Side-chain swaps in an antibody Fv against an Smr domain-containing protein

The target is an Smr domain-containing protein from the PVC group, with the sequence: MRTIPEYDLHPRGTHVDAALASLERYVSSARAHGPALFAVITGYGSGGGTSRIKEAVLAACAVYRRQNHIRGYLDGEYAGDIFSMQALAFPRLAELPPLYKRSPNPGLVFICI

The starting Fv, numbered sequentially along its heavy (H:) and light (L:) chains, is: VH: QVQLQQSGADLVRPGASVKLSCTASGFSVNNNYIHWVKQRPEQGLEWIGRILPKFSFTKYAPKFQDKATLTADTSSNTAYLQLSSLTSEDTAVYYCGRIDENDSWGQGTTLTVSS VL: DIVMTQSQKLMSTSVGDRVSITCKASQIIIIVVAWYQQKPGQSPKPLIYLASNRFTGVPDRFTGSGSGTDFTLTINNVQSDDLADYFCLQKYSDPLTFGAGTKLELK

Here is the predicted structure of the unmutated complex.
């Protein structure tokens, strides 16, 4: 079974700006050298909310998509839900390892180049 | 074979709290979103929220944010809906279910709030 | 919140007829609509997902169509067993919201 890289954007004490700088580096490296599909670990908000890092990462990915720097992104909350727009719109959904679809993880964002 | 078995009908007084249960068989609640839906007699369905038990990750409709608490116990494969500060407006049938390609709903629990 | 409007609360029909039940979303939701059937005293039963796909075991006479904001559930060759309430659901955006329902009855 193939795996994809997971890059942690929120080690203990990480500020949003540092997380976004790391995201930019990972996206830039992936555009130049691969991988074509990876995950970033953002965390999630307690009580069902979204963390500040996750909100910022999703917003940055939307910008990257508009600029055609990435082909798409998928909030891990929806990875196994073909009922949702996010999964429907993700170009490499079939290449996503099945575990991420059978066991959704709201602390992840998937990115494809 | 997939089944969601809900707790029996309940009659409670205003101001009390109640905890409704939803036990799954044929699948694990731990890795699946369990949704809760309210239906008042002769009315449509209202989505209360969902829980992903593995992460205790919950989402609530705004109108239920201060009314409902969703929890789960993975060892008993059971999801729970707790309703607080009960009023007559909480008299309804409550369903648990999956709302995905493997859609499955419990039989409903009738809650009556009466003085 | 996205409002799902079923403008017809009650529809009367005859066995063998073709019936169309409509649902309108308050904003574009592309195709992220499901349809449910509910008979008295029973839980909702799924019929259609993503506007037009039938759930396993749903008879061919149930078809779904539409995109954007306007969606239709069509029941061809209505059977007496089709007496029920019918609800649309959007899953495009939280909170999930249902239409108020359309009751189908026989003349």
């Amino acid at each position: 079974m193939r795996t994809i890289p997971e890059y942690d954007l929120h080690p203990r004490g990480t500020h949003v700006d540092a997380a976004l700088a790391s995201l930019e580096r990972y996206v830039s490296s992936a555009r130049a050298h691969g991988p074509a599909l990876f995950a970033v670990i953002t965390g999630y908000g307690s009580g069902g909310g979204t963390s500040r890092i996750k909100e910022a990462v999703l917003a940055a990915c939307a910008v990257y998509r508009r600029q055609n720097h990435i082909r798409g992104y998928l909030d891990g909350e929806y990875a196994g839900d073909i009922f949702s727009m996010q999964a429907l719109a993700f170009p490499r959904l079939a290449e996503l390892p099945p575990l991420y679809k059978r066991s959704p993880n709201p602390g992840l964002v998937f990115i494809c180049i | 074979q997939v089944q969601l078995q809900q707790s029996g009908a309940d009659l409670v007084r205003p101001g009390a709290s109640v905890k409704l249960s939803c036990t799954a068989s044929g699948f694990s609640v731990n890795n699946n979103y369990i949704h809760w839906v309210k239906q008042r007699p002769e009315q449509g369905l209202e989505w209360i929220g969902r829980i992903l038990p593995k992460f205790s990750f919950t989402k609530y409709a705004p109108k239920f944010q201060d009314k409902a608490t969703l929890t789960a116990d993975t060892s008993s494969n059971t999801a729970y809906l707790q309703l607080s500060s009960l009023t007559s407006e909480d008299t309804a049938v409550y369903y648990c279910g999956r709302i995905d390609e493997n859609d499955s709903w419990g039989q409903g629990t009738t809650l009556t709030v009466s003085s | 919140d996205i409002v799902m409007t079923q403008s017809q609360k009650l529809m009367s029909t005859s066995v063998g007829d073709r019936v169309s039940i409509t649902c309108k979303a308050s904003q574009i939701i592309i195709i992220v609509v499901a349809w449910y059937q509910q008979k008295p005293g029973q839980s909702p039963k799924p019929l259609i997902y993503l506007a037009s796909n039938r759930f396993t075991g749903v008879p061919d006479r149930f078809t779904g169509s539409g995109s954007g904001t306007d969606f239709t559930l069509t029941i061809n060759n209505v059977q007496s067993d089709d007496l029920a309430d019918y609800f649309c659901l959007q899953k495009y955006s939280d909170p999930l919201t249902f239409g108020a329902g359309t009751k189908l009855e026989l003349k």

All structures here are predictions, and the binding outcomes are computed from their interfaces rather than measured.

1. H:Y33->L/L:K91->V ranks far worse than the starting design, our first parent sequence. H:Y33, in CDR-H1, hydrogen bonds to the backbone of the target's E77 and lies against P104 (residues without a prefix are always the target's). L:K91, in CDR-L3, forms a salt bridge with D81 and contacts F83. Neither replacement can supply those polar bonds, but the variant has no reliable pose, and either swap could be responsible.

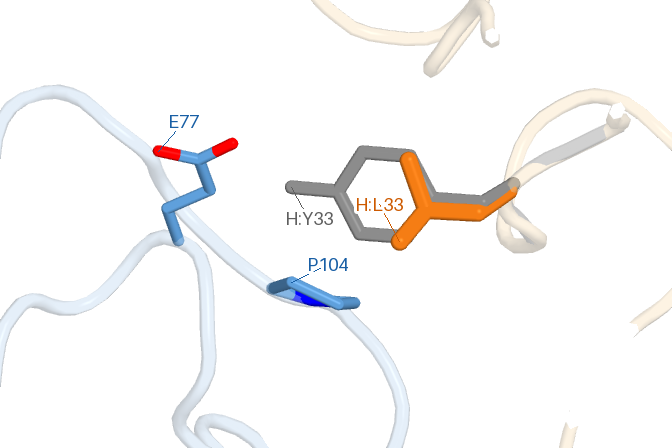
H:Y33->L is overlaid on the parent's pose near E77 and P104, with the old side chain gray, the new one orange and target residues blue. In every panel, a dashed line is a polar contact in that particular model; the text follows the consensus of the predictions, so the two can differ.

2. With H:F57->L/H:K59->Q, computed binding goes down sharply. In the parent's CDR-H2, the H:F57 ring sits among Y44, G48, E77 and P106, while H:K59 pairs with the charge of E77. Leucine offers less flat surface and glutamine is neutral, so both losses may contribute to the failure to dock convincingly.

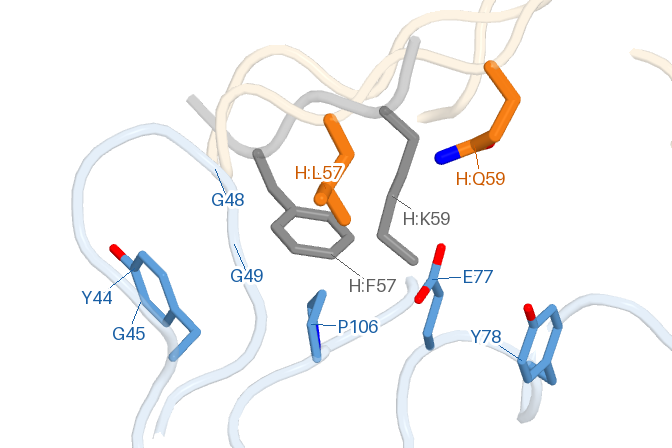
H:F57->L/H:K59->Q is shown with Y44, G48, E77 and P106.

3. H:N31->V/L:Y92->L is predicted to destabilize the complex severely, leaving its geometry uncertain. Valine cannot reproduce the hydrogen bond from H:N31 in CDR-H1 to S103. In CDR-L3, leucine removes the ring that L:Y92 rests on M85, and methionine often favors aromatic neighbors. The two effects cannot be separated here.

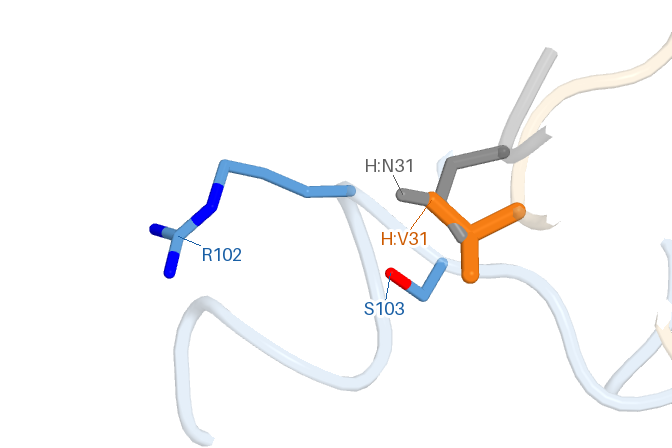
H:N31->V is shown beside R102 and S103.

4. H:F55->Q/H:I99->V ranks far below the parent sequence and yields no dependable pose. H:F55, in CDR-H2, covers Y44, N105 and P106, and its backbone hydrogen bonds to Y44. H:I99, in CDR-H3, only grazes F83. Losing the ring looks the likelier cause, although the shorter valine could also matter.

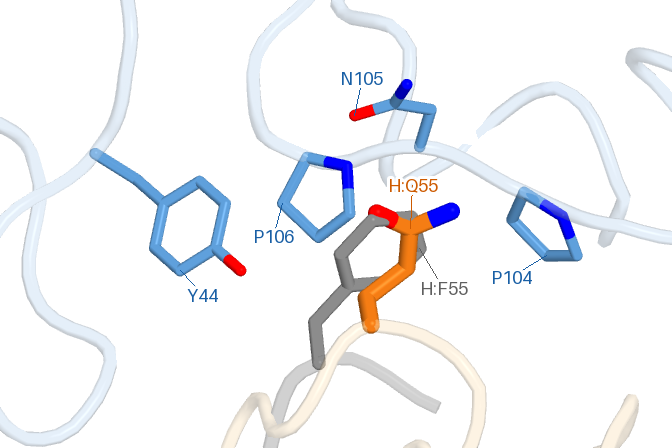
H:F55->Q is shown with Y44, P104, N105 and P106.

5. L:F55->R leaves computed binding about the same. This CDR-L2 residue contacts F83 both as phenylalanine and as arginine, whose long chain and flat guanidinium can plausibly stand in for a ring. The position tolerates the change, but the parent sequence keeps its phenylalanine.

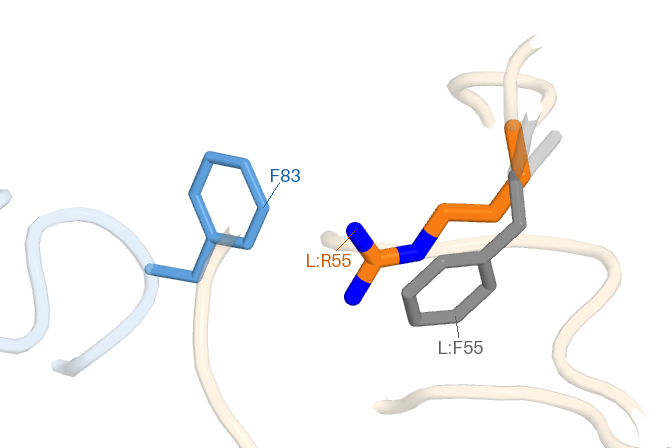
L:F55->R is shown next to F83.

6. L:D94->W is predicted to boost binding. The aspartate in CDR-L3 places a negative charge close to E77, whereas tryptophan lies against the neighboring helical residue Y78 and hydrogen bonds to it. Relief of repulsion and the new contact probably both help, even though H:F55 loses its backbone bond to Y44. This variant becomes the parent sequence.

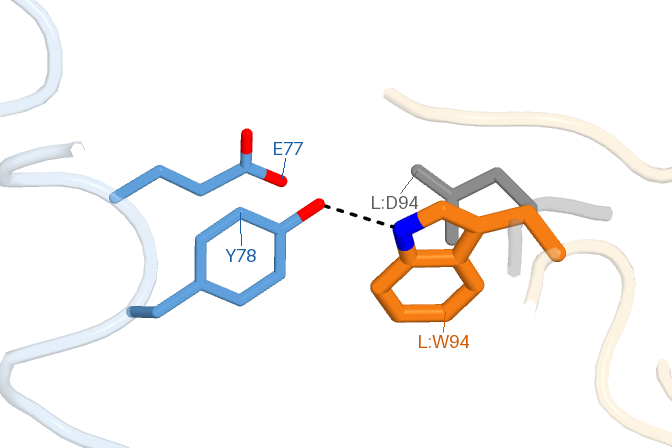
L:D94->W is shown with E77 and Y78.

7. H:S56->F/L:Y92->L sends computed binding steeply down, with no trustworthy pose. H:S56, in CDR-H2, just brushes G47 and G48, where a bulky ring may not fit. The other swap again takes the tyrosine away from M85. Its presence in two poorly ranked pairs makes L:Y92->L suspect, but neither pair isolates it.

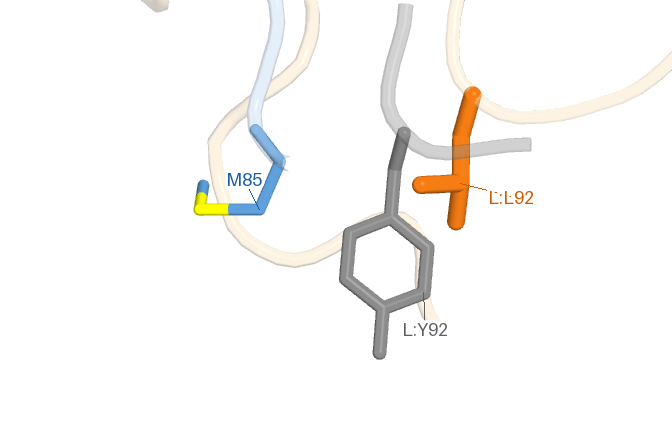
L:Y92->L is shown beside M85.

8. H:Y33->M alone is predicted to diminish binding greatly. The tyrosine contacts E77 and P104 and hydrogen bonds to the E77 backbone, while the methionine variant cannot be placed reliably. Together with the leucine in trial 1, this suggests that hydrophobic bulk is insufficient and that the ring, its hydroxyl or both are needed.

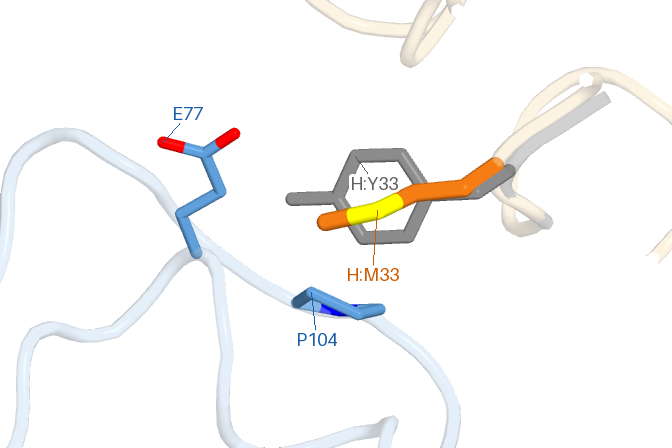
H:Y33->M is shown with E77 and P104.

9. H:R50->L ranks far worse than the parent sequence. This CDR-H2 arginine lies along E77 and forms a salt bridge with it. Leucine would put a nonpolar group beside the carboxylate, which may explain why no convincing complex emerges.

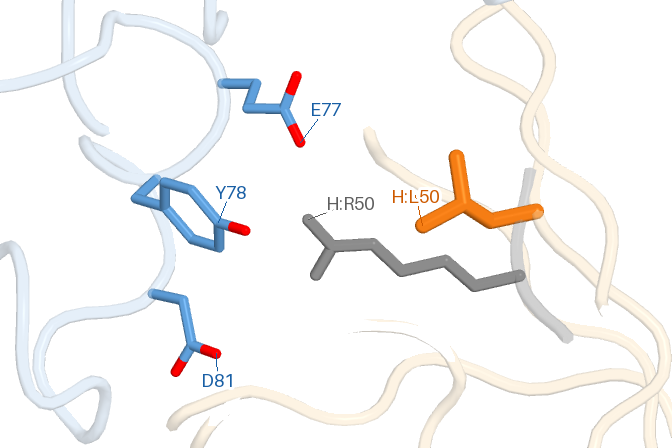
H:R50->L is shown near E77, Y78 and D81.

10. H:R50->Q is also predicted to destabilize the complex badly, and its pose is unresolved. Glutamine can donate hydrogen bonds, but it is shorter than arginine and cannot make the salt bridge. With both a nonpolar and a neutral polar replacement faring poorly, E77 appears to need the positive charge, the reach or both.

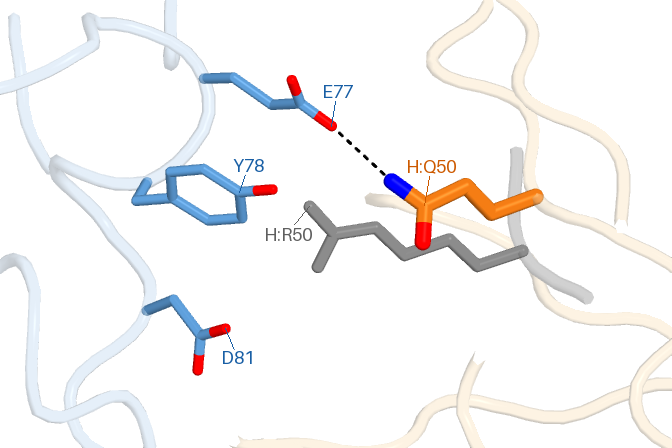
H:R50->Q is shown near E77, Y78 and D81.

11. Computed binding goes down a long way with H:F57->Q. In the current parent, the phenylalanine fits against G48, E77 and P106, and without it the model settles on no reliable arrangement. This single swap shows that the position matters even with H:K59 intact. As with leucine in trial 2, the missing aromatic face is a likely reason.

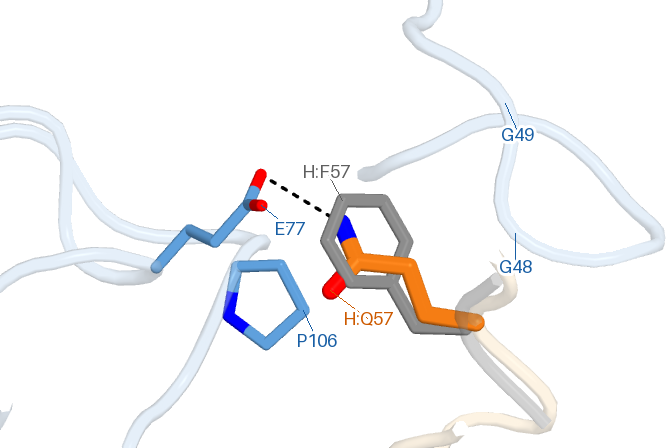
H:F57->Q is shown with G48, G49, E77 and P106.

12. L:I30->D/L:V32->I is predicted to stabilize the complex. Both original CDR-L1 residues touch the helical M85. The larger L:I32 keeps that contact, while L:D30 only skims the methionine. Elsewhere, H:E101 in CDR-H3 gains a hydrogen bond to the I82 backbone, and contacts from H:F57 to G48 and from H:T58 to the G47 backbone are lost. The interface seems to shift a little, and neither swap can take sole credit. Both are carried forward.

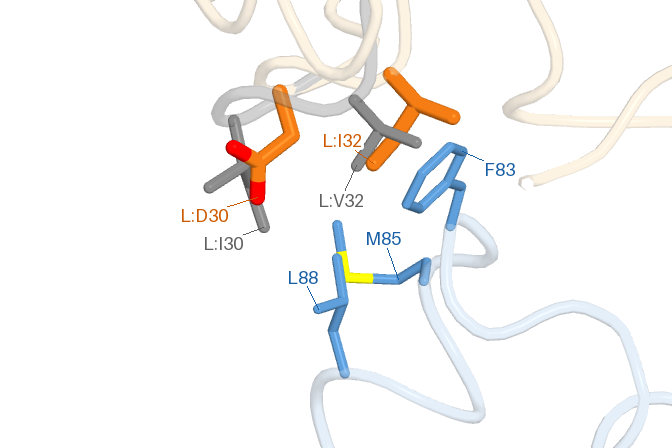
L:I30->D/L:V32->I is shown with F83, M85 and L88.

13. L:Y49->I ranks better and joins the parent sequence. This framework position contacts F83 before and after, but now L:I32, L:A34 and L:K91 also close around that ring. The smaller side chain may let F83 settle more snugly into the hydrophobic pocket. That apparently outweighs the loss of H:E101's bond to I82, its contact with F83, and the contact between L:L50 and L88.

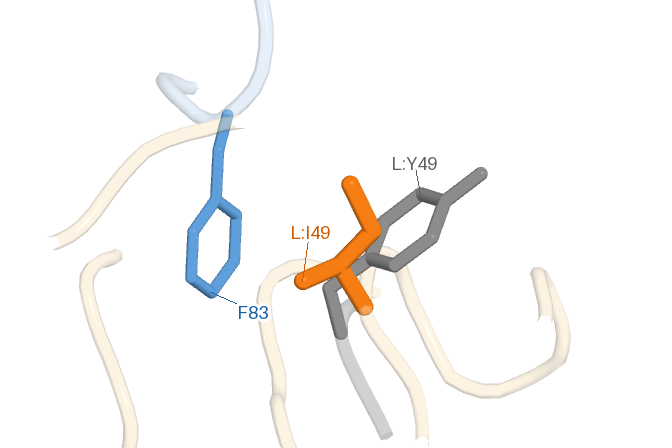
L:Y49->I is shown next to F83.

14. With H:V29->F/H:F57->Y, computed binding goes up. H:Y57 keeps the ring against E77 and P106, exchanges a G48 contact for one with Y44, and adds a hydrogen bond to E77. H:I99 also comes to rest on F83, and L:I32 on S84. Position H:29, in CDR-H1, makes no consistent target contact with either residue. The new hydroxyl is the more obvious explanation, though an indirect effect of H:F29 remains possible. The parent sequence takes both swaps.

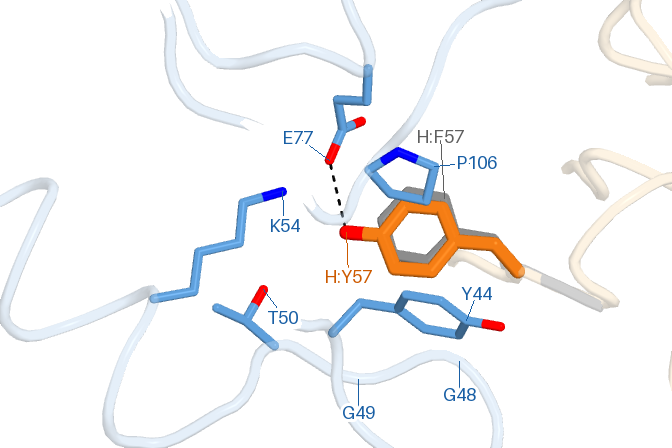
H:F57->Y is shown with Y44, G48, E77 and P106.

15. H:F55->H/H:D100->W is predicted to diminish binding drastically, and no credible pose remains. Histidine offers a smaller, more polar ring to the surface formed by Y44, N105 and P106. H:D100, in CDR-H3, sits at the fringe of D81 and F83, where tryptophan might crowd the pocket. Either change could account for the drop.

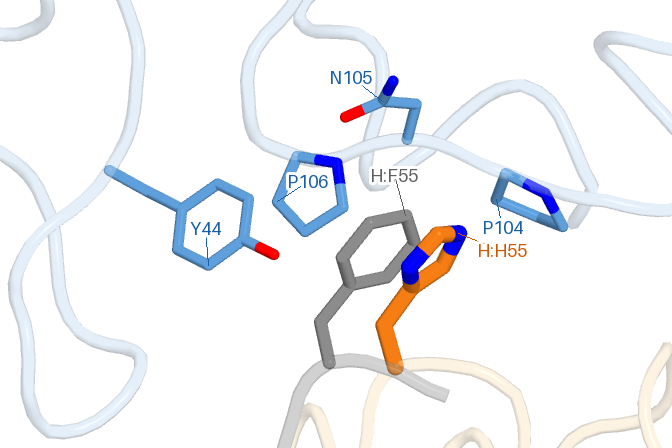
H:F55->H is shown with Y44, P104, N105 and P106.

16. H:F55->K ranks far worse on its own, again without a well-defined complex. A flexible, charged chain replaces the ring that covers Y44, N105 and P106. This isolates the importance of the position and, consistent with the glutamine and histidine variants, suggests that the patch prefers a large nonpolar face.

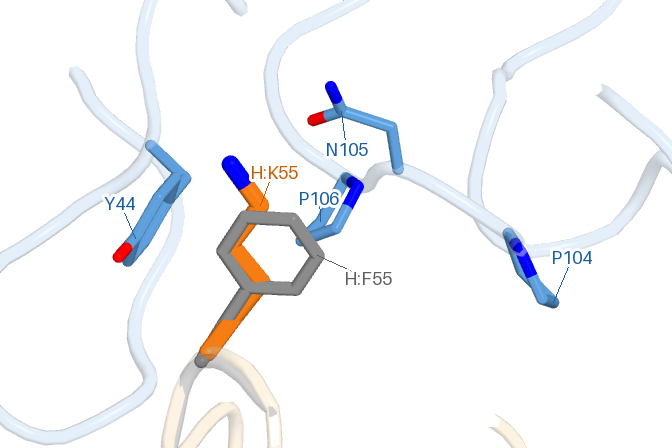
H:F55->K is overlaid on the parent's pose near Y44, P104, N105 and P106.

17. L:K91->R is predicted to destabilize the complex, though less severely. Arginine preserves the salt bridge to D81 but loses the lysine's contact with F83. H:I99 and L:I32 also come away from F83, and L:I32 from S84, while H:E101 regains contact with F83. The broader guanidinium probably disturbs the pocket, so charge alone seems insufficient. The lysine stays.

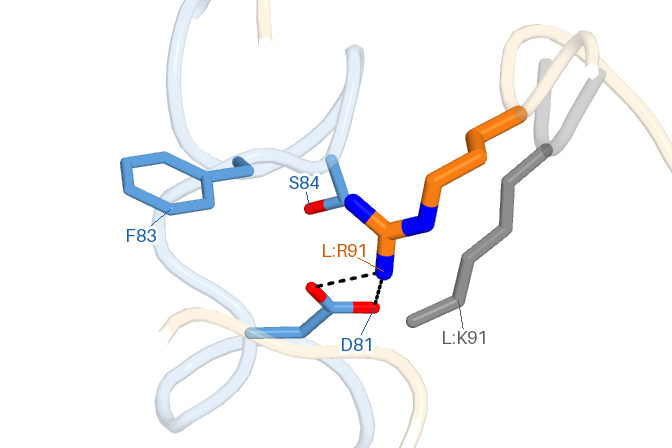
L:K91->R is shown with D81, F83 and S84.

The best design is the one from trial 14, carrying H:V29->F/H:F57->Y/L:I30->D/L:V32->I/L:Y49->I/L:D94->W. It ranks far better than the start, and its interface is predicted with confidence.

Its sequences are: VH: QVQLQQSGADLVRPGASVKLSCTASGFSFNNNYIHWVKQRPEQGLEWIGRILPKFSYTKYAPKFQDKATLTADTSSNTAYLQLSSLTSEDTAVYYCGRIDENDSWGQGTTLTVSS VL: DIVMTQSQKLMSTSVGDRVSITCKASQIIDIIVAWYQQKPGQSPKPLIILASNRFTGVPDRFTGSGSGTDFTLTINNVQSDDLADYFCLQKYSWPLTFGAGTKLELK

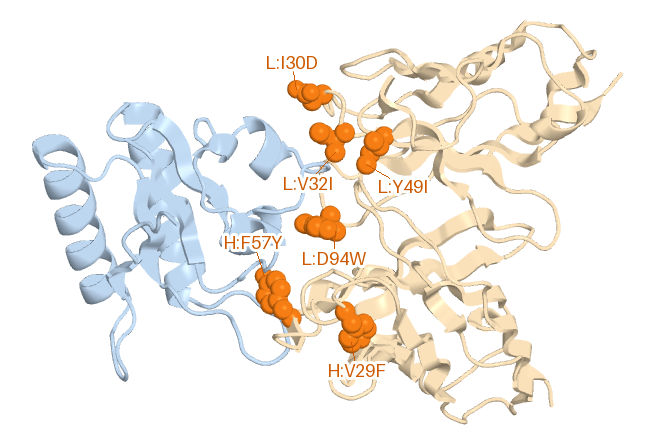
The whole final complex shows the target in pale blue, the binder in pale orange and the side chains that differ from the start as orange spheres.

For this target, the predictions favor surrounding E77 with positive charges and hydrogen-bond donors: arginine at H:50, lysine at H:59, and tyrosines at H:33 and H:57. The adjacent Y78 is served by tryptophan at L:94. The surface formed by Y44 and P104 through P106 favors the rings at H:33, H:55 and H:57, supported by H:L52, while H:N31 and H:K54 hydrogen bond to S103. The roles of H:N31 and H:K59 rest on contacts and paired swaps only.

The other anchor is F83, where the models prefer a close-fitting aliphatic pocket made of L:I32, L:A34, L:I49, L:L50 and H:I99. Lysine at L:91 completes that pocket while pairing with D81, and L:I32 and L:Y92 cover M85. The predictions argue against an acidic residue at L:94 near E77, a neutral one at H:50, removal of the heavy-chain rings at 33, 55 and 57, and extra bulk at L:49 or L:91 beside F83.